Fitting a nanobody to the UPF0102 protein E7326_03090

An arginine stands on a helix of our target, the UPF0102 protein E7326_03090 from Clostridia, offering a binder both a charged tip and a hydrocarbon stem. The site also holds nonpolar side chains from helix and strand, and a loop aspartate. Every structure and binding effect described here is computed, and none is measured.

Target sequence: MSGSDIVRVGLLGEMIALAALRRKGMKLVCRRYRGGSGEIDLVMQDGKTLVFTEVKYRPMGRVGDGLHAVMQDKRRRLRSAAAHYLAAHPGQLADVRFDCVEVTRAGIRHVKNAF

Starting nanobody: QVQLVESGGGLVQAGGSLRLSCAVSGRLSDNRAVGWFRQAPGKEREFVATILVFANYTLYADSVKGRFTISRDTAKNMVFLQMNSLKIEDTALYYCAVRQSRNYGLLRSEEEADYWGQGTQVTVSS

This is the structural model for those sequences.
């Protein structure tokens, strides 16, 4: 699978996750935020909470296959990007949360406070 | 096991300033959030201020907004509460607390705290 195909597959999973989160009443703030040493797939608003969301897309897997422990490097990079986001938006006085959404052909699993 | 040691309390005249310190054992970066709480005589312990450790992102109780500033120095494993324009009603025992659990979020209630300090007394006189 080429690098271009991998990117297109990741975007599909992201679109599916976003649709599922919107159905739960969450609002999109931005996509693919890059800052510091990392990136955030989806930045969402859930009421008064700003939610930094990682999307795991496993089109050939089953629900649960992709909910392994988030690697320590991924957590550090995600935290770096989130810190950059918060510094860039100083007027935003909201609680914060980190979620994971696993997308497989068998379904969607949304884990709040995953990391 | 995290140990917290508050310092910097004392007697101060109304309108004055005081800076509280909280020394956190181990590495401060191992904690998610730090909070300051206070308990006045005859009252329940209440939230004052909190900070996310990884992001220097803060929230304050309405009663202290604009007067108090929470900050941290991760290299020194210290958290501070700068208290300006002190009022008689700020008199209380001030506690430092940390949230260490994997759940992210600010530390705004007693139930969210994993470890507490023993407190430092602040007394504001007229």
């Amino acid at each position: 699978m080429s690098g271009s195909d991998i990117v297109r597959v990741g975007l599909l999973g992201e679109m599916i996750a976003l649709a599922a989160l919107r159905r739960k009443g969450m609002k999109l703030v931005c996509r693919r935020y890059r800052g510091g040493s990392g990136e955030i797939d989806l930045v969402m608003q859930d009421g008064k909470t700003l939610v930094f969301t990682e999307v795991k897309y496993r089109p050939m897997g089953r629900v649960g296959d992709g909910l392994h422990a988030v690697m320590q490097d991924k957590r550090r990079r995600l935290r770096s990007a989130a810190a950059h986001y918060l510094a860039a938006h100083p007027g935003q006085l909201a609680d914060v949360r980190f979620d994971c959404v696993e997308v497989t052909r068998a379904g969607i699993r949304h884990v709040k406070n995953a990391f | 096991q995290v140990q917290l040691v508050e310092s910097g309390g004392g007697l101060v005249q109304a309108g004055g300033s005081l800076r509280l310190s909280c020394a956190v054992s181990g590495r401060l970066s191992d904690n998610r959030a730090v909070g300051w709480f206070r308990q006045a005589p005859g009252k329940e312990r209440e939230f004052v201020a909190t900070i996310l450790v990884f992001a220097n992102y803060t929230l304050y109780a309405d009663s202290v907004k604009g007067r108090f500033t929470i900050s941290r120095d991760t290299a020194k494993n210290m958290v501070f509460l700068q208290m300006n324009s002190l009022k008689i009603e700020d008199t209380a025992l001030y506690y430092c607390a940390v949230r260490q659990s994997r759940n992210y979020g600010l530390l705004r209630s007693e139930e969210e705290a994993d470890y507490w300090g023993q407190g430092t007394q602040v007394t504001v006189s007229s």

Numbering runs sequentially along each chain, without an antibody scheme, and all mutations are in the binder. In its CDR2 loop, Leu52, Phe54, Ala55 and Tyr57 meet the target's helix and strand. In CDR3, Asn103, Tyr104 and Leu106 make contact, while CDR1 brings Arg32 near that target arginine, Arg79. Each candidate is compared with the parent sequence, the best design so far.

Q: True or false: phenylalanine 54 to arginine, with tyrosine 57 to tryptophan, strengthens predicted binding.

A: False; predicted binding weakens. In the parent sequence, Phe54 lies against target Arg79, Ala82 and Phe98, and Tyr57 against target Leu86. The candidate cannot be placed reliably. A positive charge near target Arg79 may be unwelcome, but the two mutations cannot be judged separately.

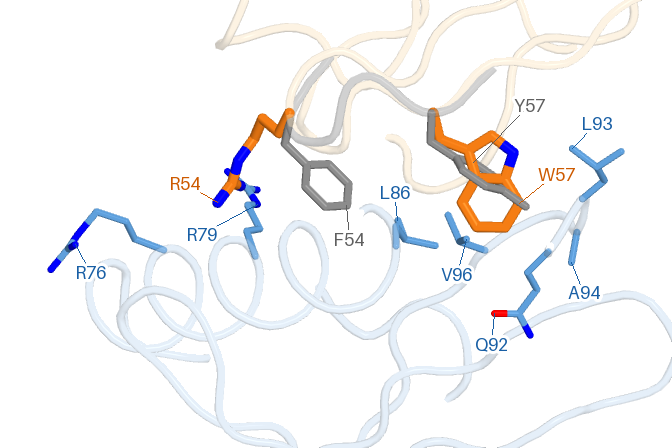
Phenylalanine 54 to arginine and tyrosine 57 to tryptophan, overlaid on the earlier pose, with old side chains gray, new ones orange, and target residues including Arg79 and Leu86 blue. Throughout, dashed lines are the polar contacts of just the one model drawn; the text counts only contacts that most of the models share.

Q: Would tyrosine 57 to tryptophan, with asparagine 103 to serine, disrupt modelled binding?

A: Yes, modelled binding suffers. The ring touching target Leu86 grows, the side chain touching target Asn113 shrinks, and no dependable pose emerges. Either mutation could be responsible.

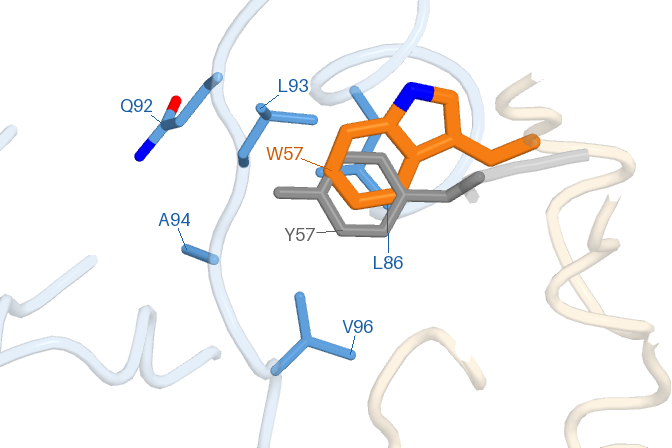
Tyrosine 57 to tryptophan, near target Leu86, Gln92 and Leu93.

Q: In which direction does phenylalanine 54 to isoleucine push binding?

A: Downward, by prediction, with the docking left uncertain. Isoleucine is still hydrophobic, but its branched shape probably cannot replace a flat ring against target Arg79, Ala82 and Phe98.

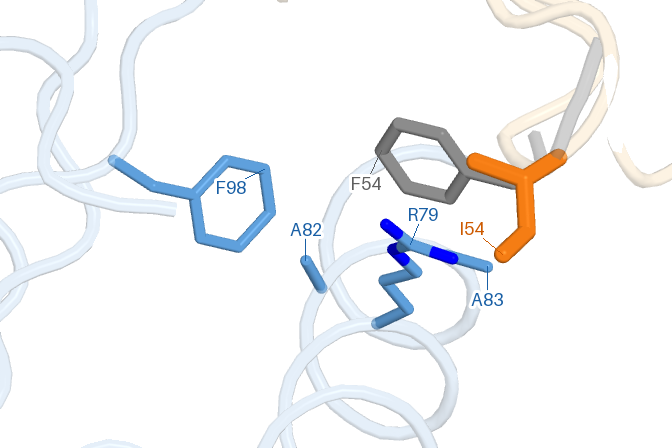
Phenylalanine 54 to isoleucine, overlaid on the earlier pose beside target Arg79, Ala82 and Phe98.

Q: Is leucine 52 to phenylalanine a neutral change for binding?

A: No, it is predicted to be detrimental. Leu52 rests on target Val96, and a ring may be too bulky there, though the candidate gives no reliable structure to check.

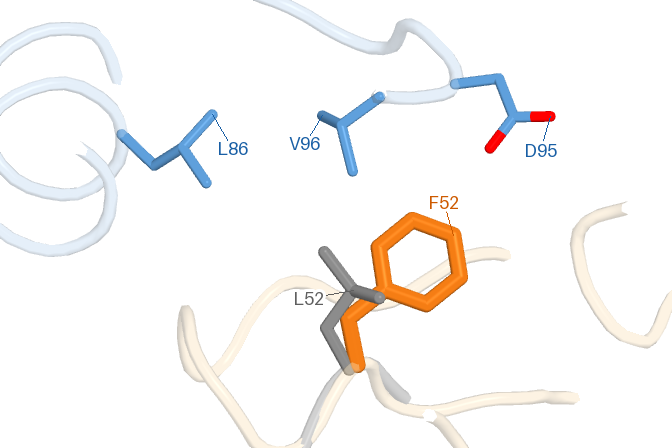
Leucine 52 to phenylalanine, overlaid on the earlier pose beside target Leu86, Asp95 and Val96.

Q: Rate phenylalanine 54 to leucine: helps, hurts, or neutral?

A: It hurts predicted binding, and the placement is again doubtful. Leucine's failure alongside isoleucine suggests that the patch around target Phe98 prefers an aromatic face.

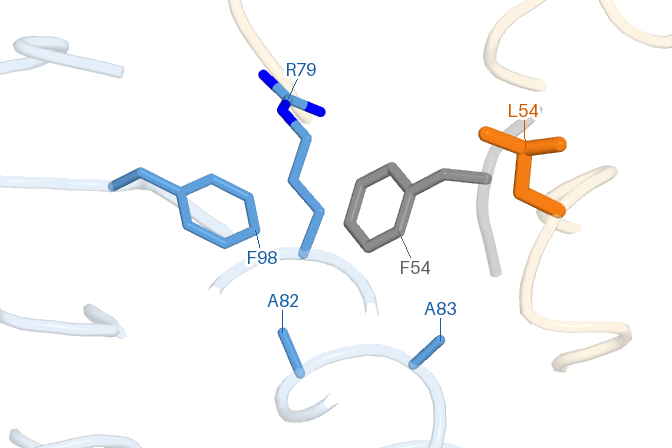
Phenylalanine 54 to leucine, with target Arg79, Ala82 and Phe98.

Q: True or false: phenylalanine 54 to lysine strengthens computed binding.

A: False; computed binding gets weaker, with no trustworthy pose. Lysine gives up the ring and would bring a like charge toward target Arg79, both plausible costs. The starting nanobody remains the parent sequence.

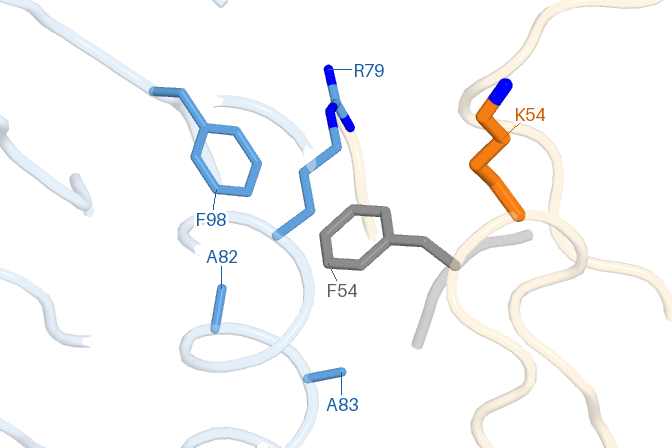
Phenylalanine 54 to lysine, with target Arg79, Ala82 and Phe98.

Q: Would tyrosine 57 to arginine disrupt modelled binding?

A: No, it greatly enhances modelled binding. Arg57 keeps tyrosine's contact with target Leu86 and adds hydrogen bonds to the backbone of target Leu86, His89 and Gln92. Binder Phe54 now reaches that leucine too. Where a helix gives way to a loop, backbone carbonyls often lack partners, which probably suits arginine's long reach and hydrogen-donating tip. This candidate becomes the parent sequence.

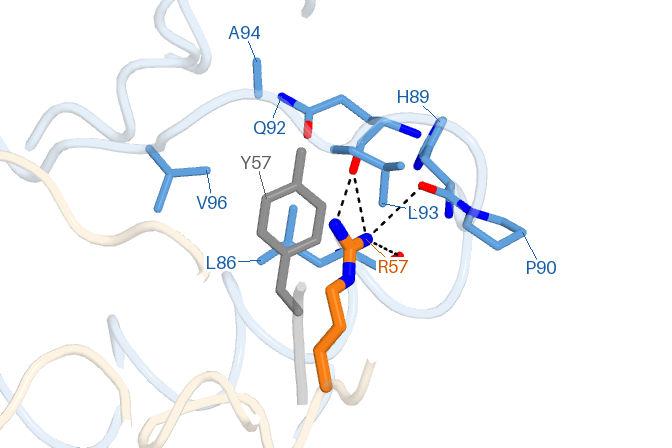
Tyrosine 57 to arginine, with target Leu86, His89 and Gln92.

Q: In which direction does arginine 99 to lysine push binding?

A: Downward, in the prediction. Arg99, in CDR3, forms a salt bridge with target Asp95. Lysine keeps the charge but finds no lasting contact, and binder Asn103 also leaves that aspartate. Arginine's length and forked tip seem to matter.

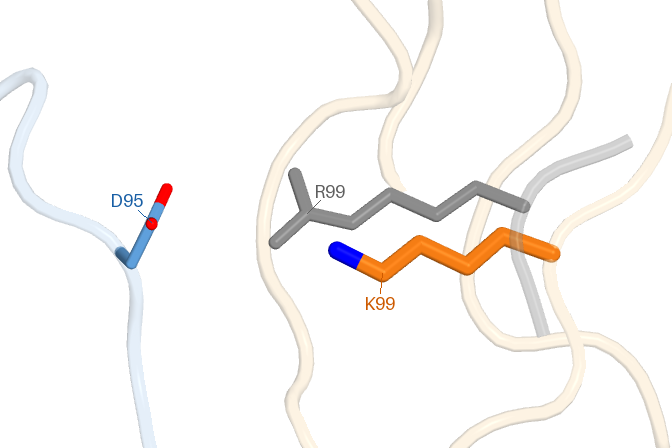
Arginine 99 to lysine, with target Asp95.

Q: Is tyrosine 104 to arginine neutral as far as binding goes?

A: No, it is predicted to be severely detrimental. Tyr104 hydrogen-bonds to target Arg79, nestles against target Arg79, Val96 and Phe98, and pairs its backbone with that valine's. The candidate has no convincing pose; a cation probably suits this largely nonpolar spot beside an arginine poorly.

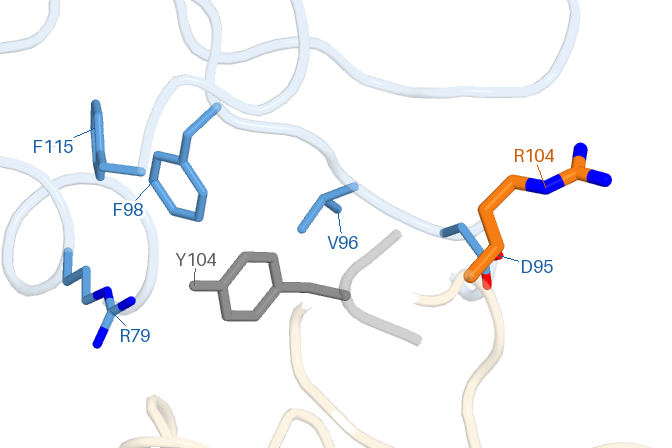
Tyrosine 104 to arginine, overlaid on the earlier pose beside target Arg79, Val96 and Phe98.

Q: Rate tyrosine 104 to phenylalanine: helps, hurts, or neutral?

A: It helps predicted binding. The hydrogen bond to target Arg79 disappears, while the ring's contacts and the backbone bond to target Val96 survive. Perhaps the hydroxyl costs more to remove from water than its bond repays. Phe104 joins Arg57 in the parent sequence.

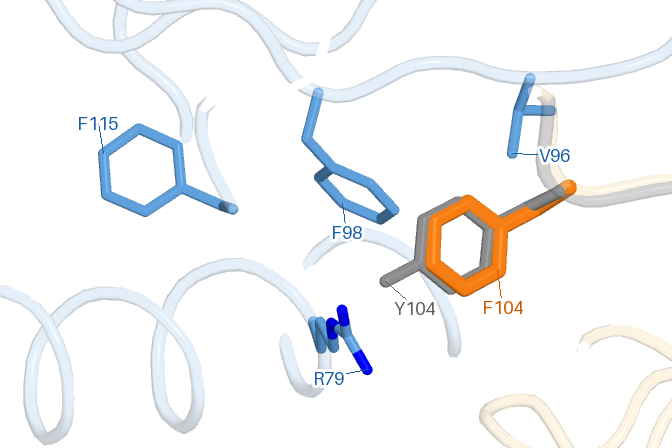
Tyrosine 104 to phenylalanine, with target Arg79, Val96 and Phe98.

Q: True or false: arginine 32 to tyrosine strengthens predicted binding.

A: False; predicted binding gets much weaker. The like charge near target Arg79 is gone, but Tyr32 holds nothing steadily. Binder Asp30 gains a salt bridge to target Arg75, Asn31 a hydrogen bond to target Arg79, and Arg57 contact with target Leu93. Meanwhile, Phe104 parts from target Arg79. That loss may matter, although the contacts hardly explain so large a drop.

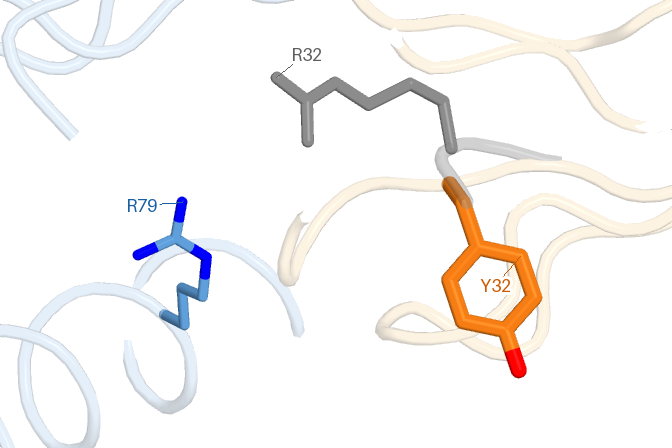
Arginine 32 to tyrosine, with target Arg79.

Q: Would arginine 57 to tyrosine, with arginine 108 to proline, disrupt modelled binding?

A: Yes, modelled binding is badly disrupted and the pose becomes unreliable. Arg57 bonds to the target's backbone, whereas Arg108, in CDR3, only grazes target Leu93. The earlier single mutation at 57 makes the reversal a likely cause, though proline may add harm.

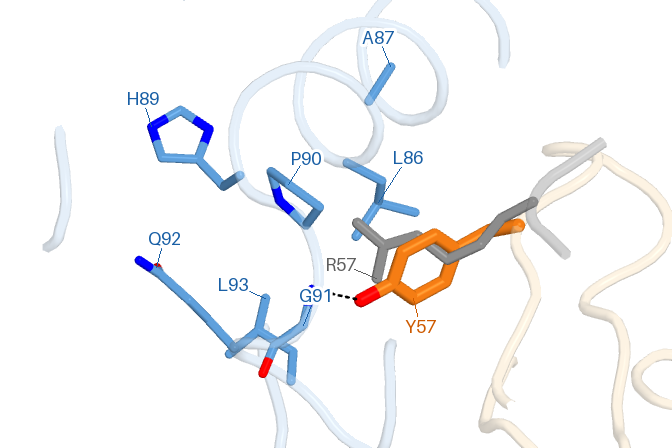
Arginine 57 to tyrosine, with target Leu86, His89 and Gln92.

Q: In which direction do leucine 106 to glutamate and arginine 108 to glutamate together push binding?

A: Sharply downward, as computed. Both original residues brush target Leu93, and Leu106 also skims target Asp95. New negative charges might repel that aspartate, but without a dependable structure this remains conjecture.

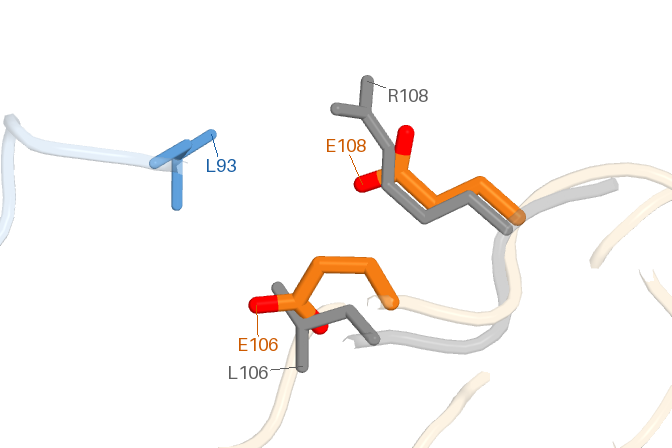
Leucine 106 and arginine 108 to glutamate, with target Leu93.

Q: Is alanine 33 to serine a neutral change for binding?

A: No, the predicted effect is detrimental. Neither residue at this CDR1 position steadily touches the target, so the effect looks indirect. Binder Asp30 and Asn31 gain polar bonds to target Arg79, but Phe104 loses it, and both Phe54 and Phe104 lose their packing against target Val96. The new bonds apparently cannot compensate.

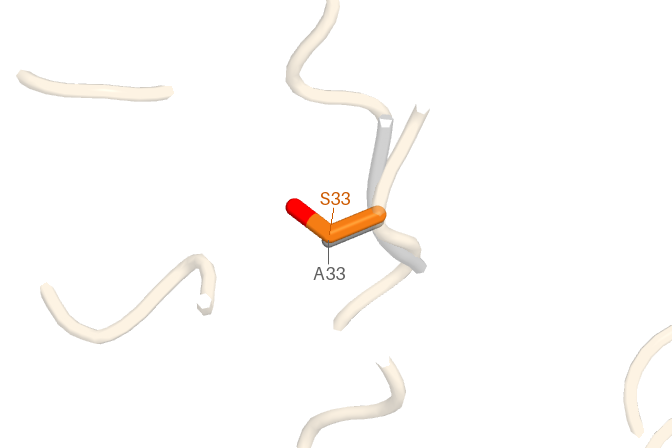
Alanine 33 to serine, with no target residue near enough to draw.

Q: Rate arginine 102 to proline, with aspartate 114 to serine: helps, hurts, or neutral?

A: The pair helps predicted binding. In CDR3, Arg102 lightly touches target Lys112 and Asn113, and Pro102 only the latter; position 114 has no stable contact either way. The contacts do not explain the gain. Proline might stiffen the loop, but neither mutation can claim the credit alone. Both enter the parent sequence.

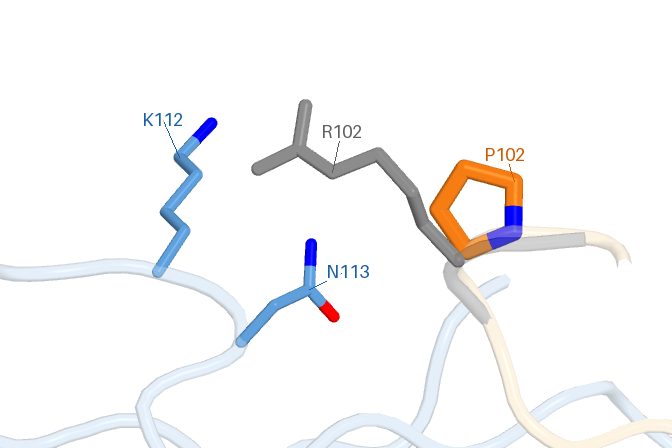
Arginine 102 to proline, with target Lys112 and Asn113.

Q: True or false: glycine 105 to asparagine strengthens computed binding.

A: False; computed binding falls steeply. Gly105 scarcely meets target Asp95, whereas Asn105 presses against it, and that aspartate loses its salt bridge with binder Arg99 and its contact with Asn103. Pro102 gains packing against target Asn113, and Asn103 against target Arg97, without a rescue. Glycine probably leaves room for the salt bridge.

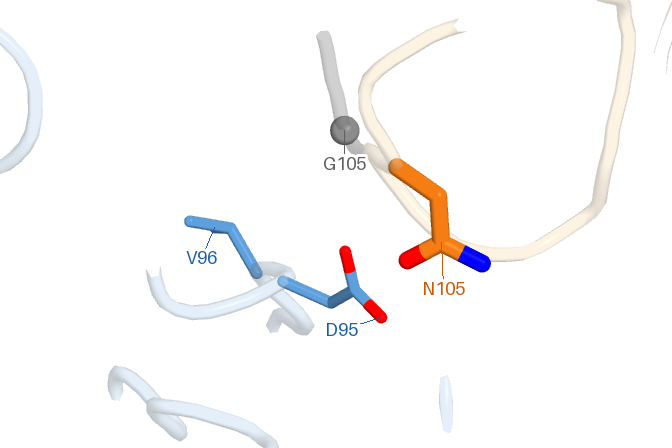
Glycine 105 to asparagine, with target Asp95 and Val96.

Q: Would asparagine 103 to threonine, with phenylalanine 104 to aspartate, disrupt modelled binding?

A: Yes, modelled binding suffers greatly. Thr103 keeps contact with target Asp95, adds a hydrogen bond to it, and touches target Arg97. Asp104 retains its hold on target Val96 and forms a salt bridge with target Arg79, but the ring's packing against target Arg79 and Phe98 vanishes. Binder Arg32 also nears the like-charged target Arg75. The missing ring is a plausible cause, though the mutations are not separated.

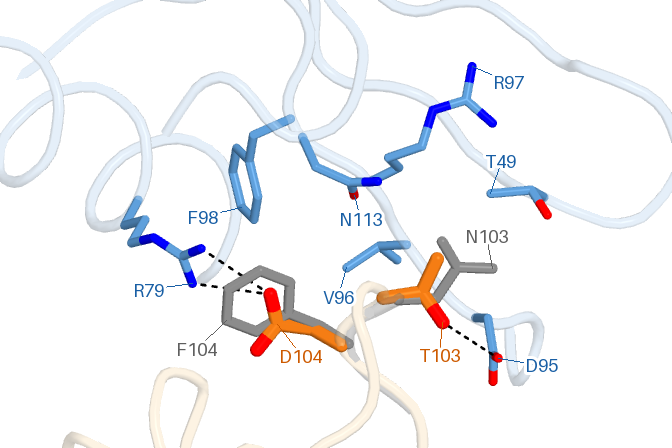
Asparagine 103 to threonine and phenylalanine 104 to aspartate, with target Arg79, Asp95, Val96 and Phe98.

The best design overall carries tyrosine 57 to arginine, arginine 102 to proline, tyrosine 104 to phenylalanine and aspartate 114 to serine. It is predicted to bind far better than the start, with a confidently modelled interface.

Final nanobody: QVQLVESGGGLVQAGGSLRLSCAVSGRLSDNRAVGWFRQAPGKEREFVATILVFANRTLYADSVKGRFTISRDTAKNMVFLQMNSLKIEDTALYYCAVRQSPNFGLLRSEEEASYWGQGTQVTVSS

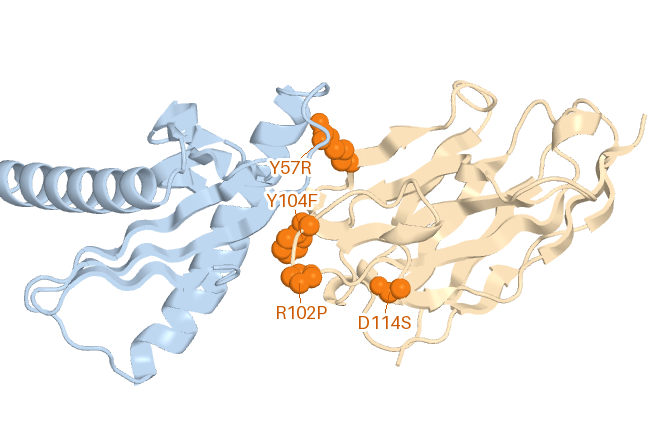
The whole final complex, with the target pale blue, the binder pale orange, and side chains that differ from the start as orange spheres.

What, then, does this target want? The predictions favor phenylalanine at binder positions 54 and 104, covering target Arg79, Val96 and Phe98, with Phe54 and Ala55 also lying along the helix. They favor arginine at 57, bonding to the backbone of target Leu86, His89, Pro90 and Gln92, and arginine at 99, pairing with target Asp95 while Gly105 appears to leave it room. Binder Pro102 and Ser114 are favored as a pair.

The predictions discourage aliphatic or charged replacements at 54, charge at 104, extra bulk at 33, 52 or 105, and paired glutamates at 106 and 108. They also prefer arginine to tyrosine at 32, despite the nearby like charge. Here, candidates that gain polar bonds while giving up aromatic packing are consistently predicted to bind less well.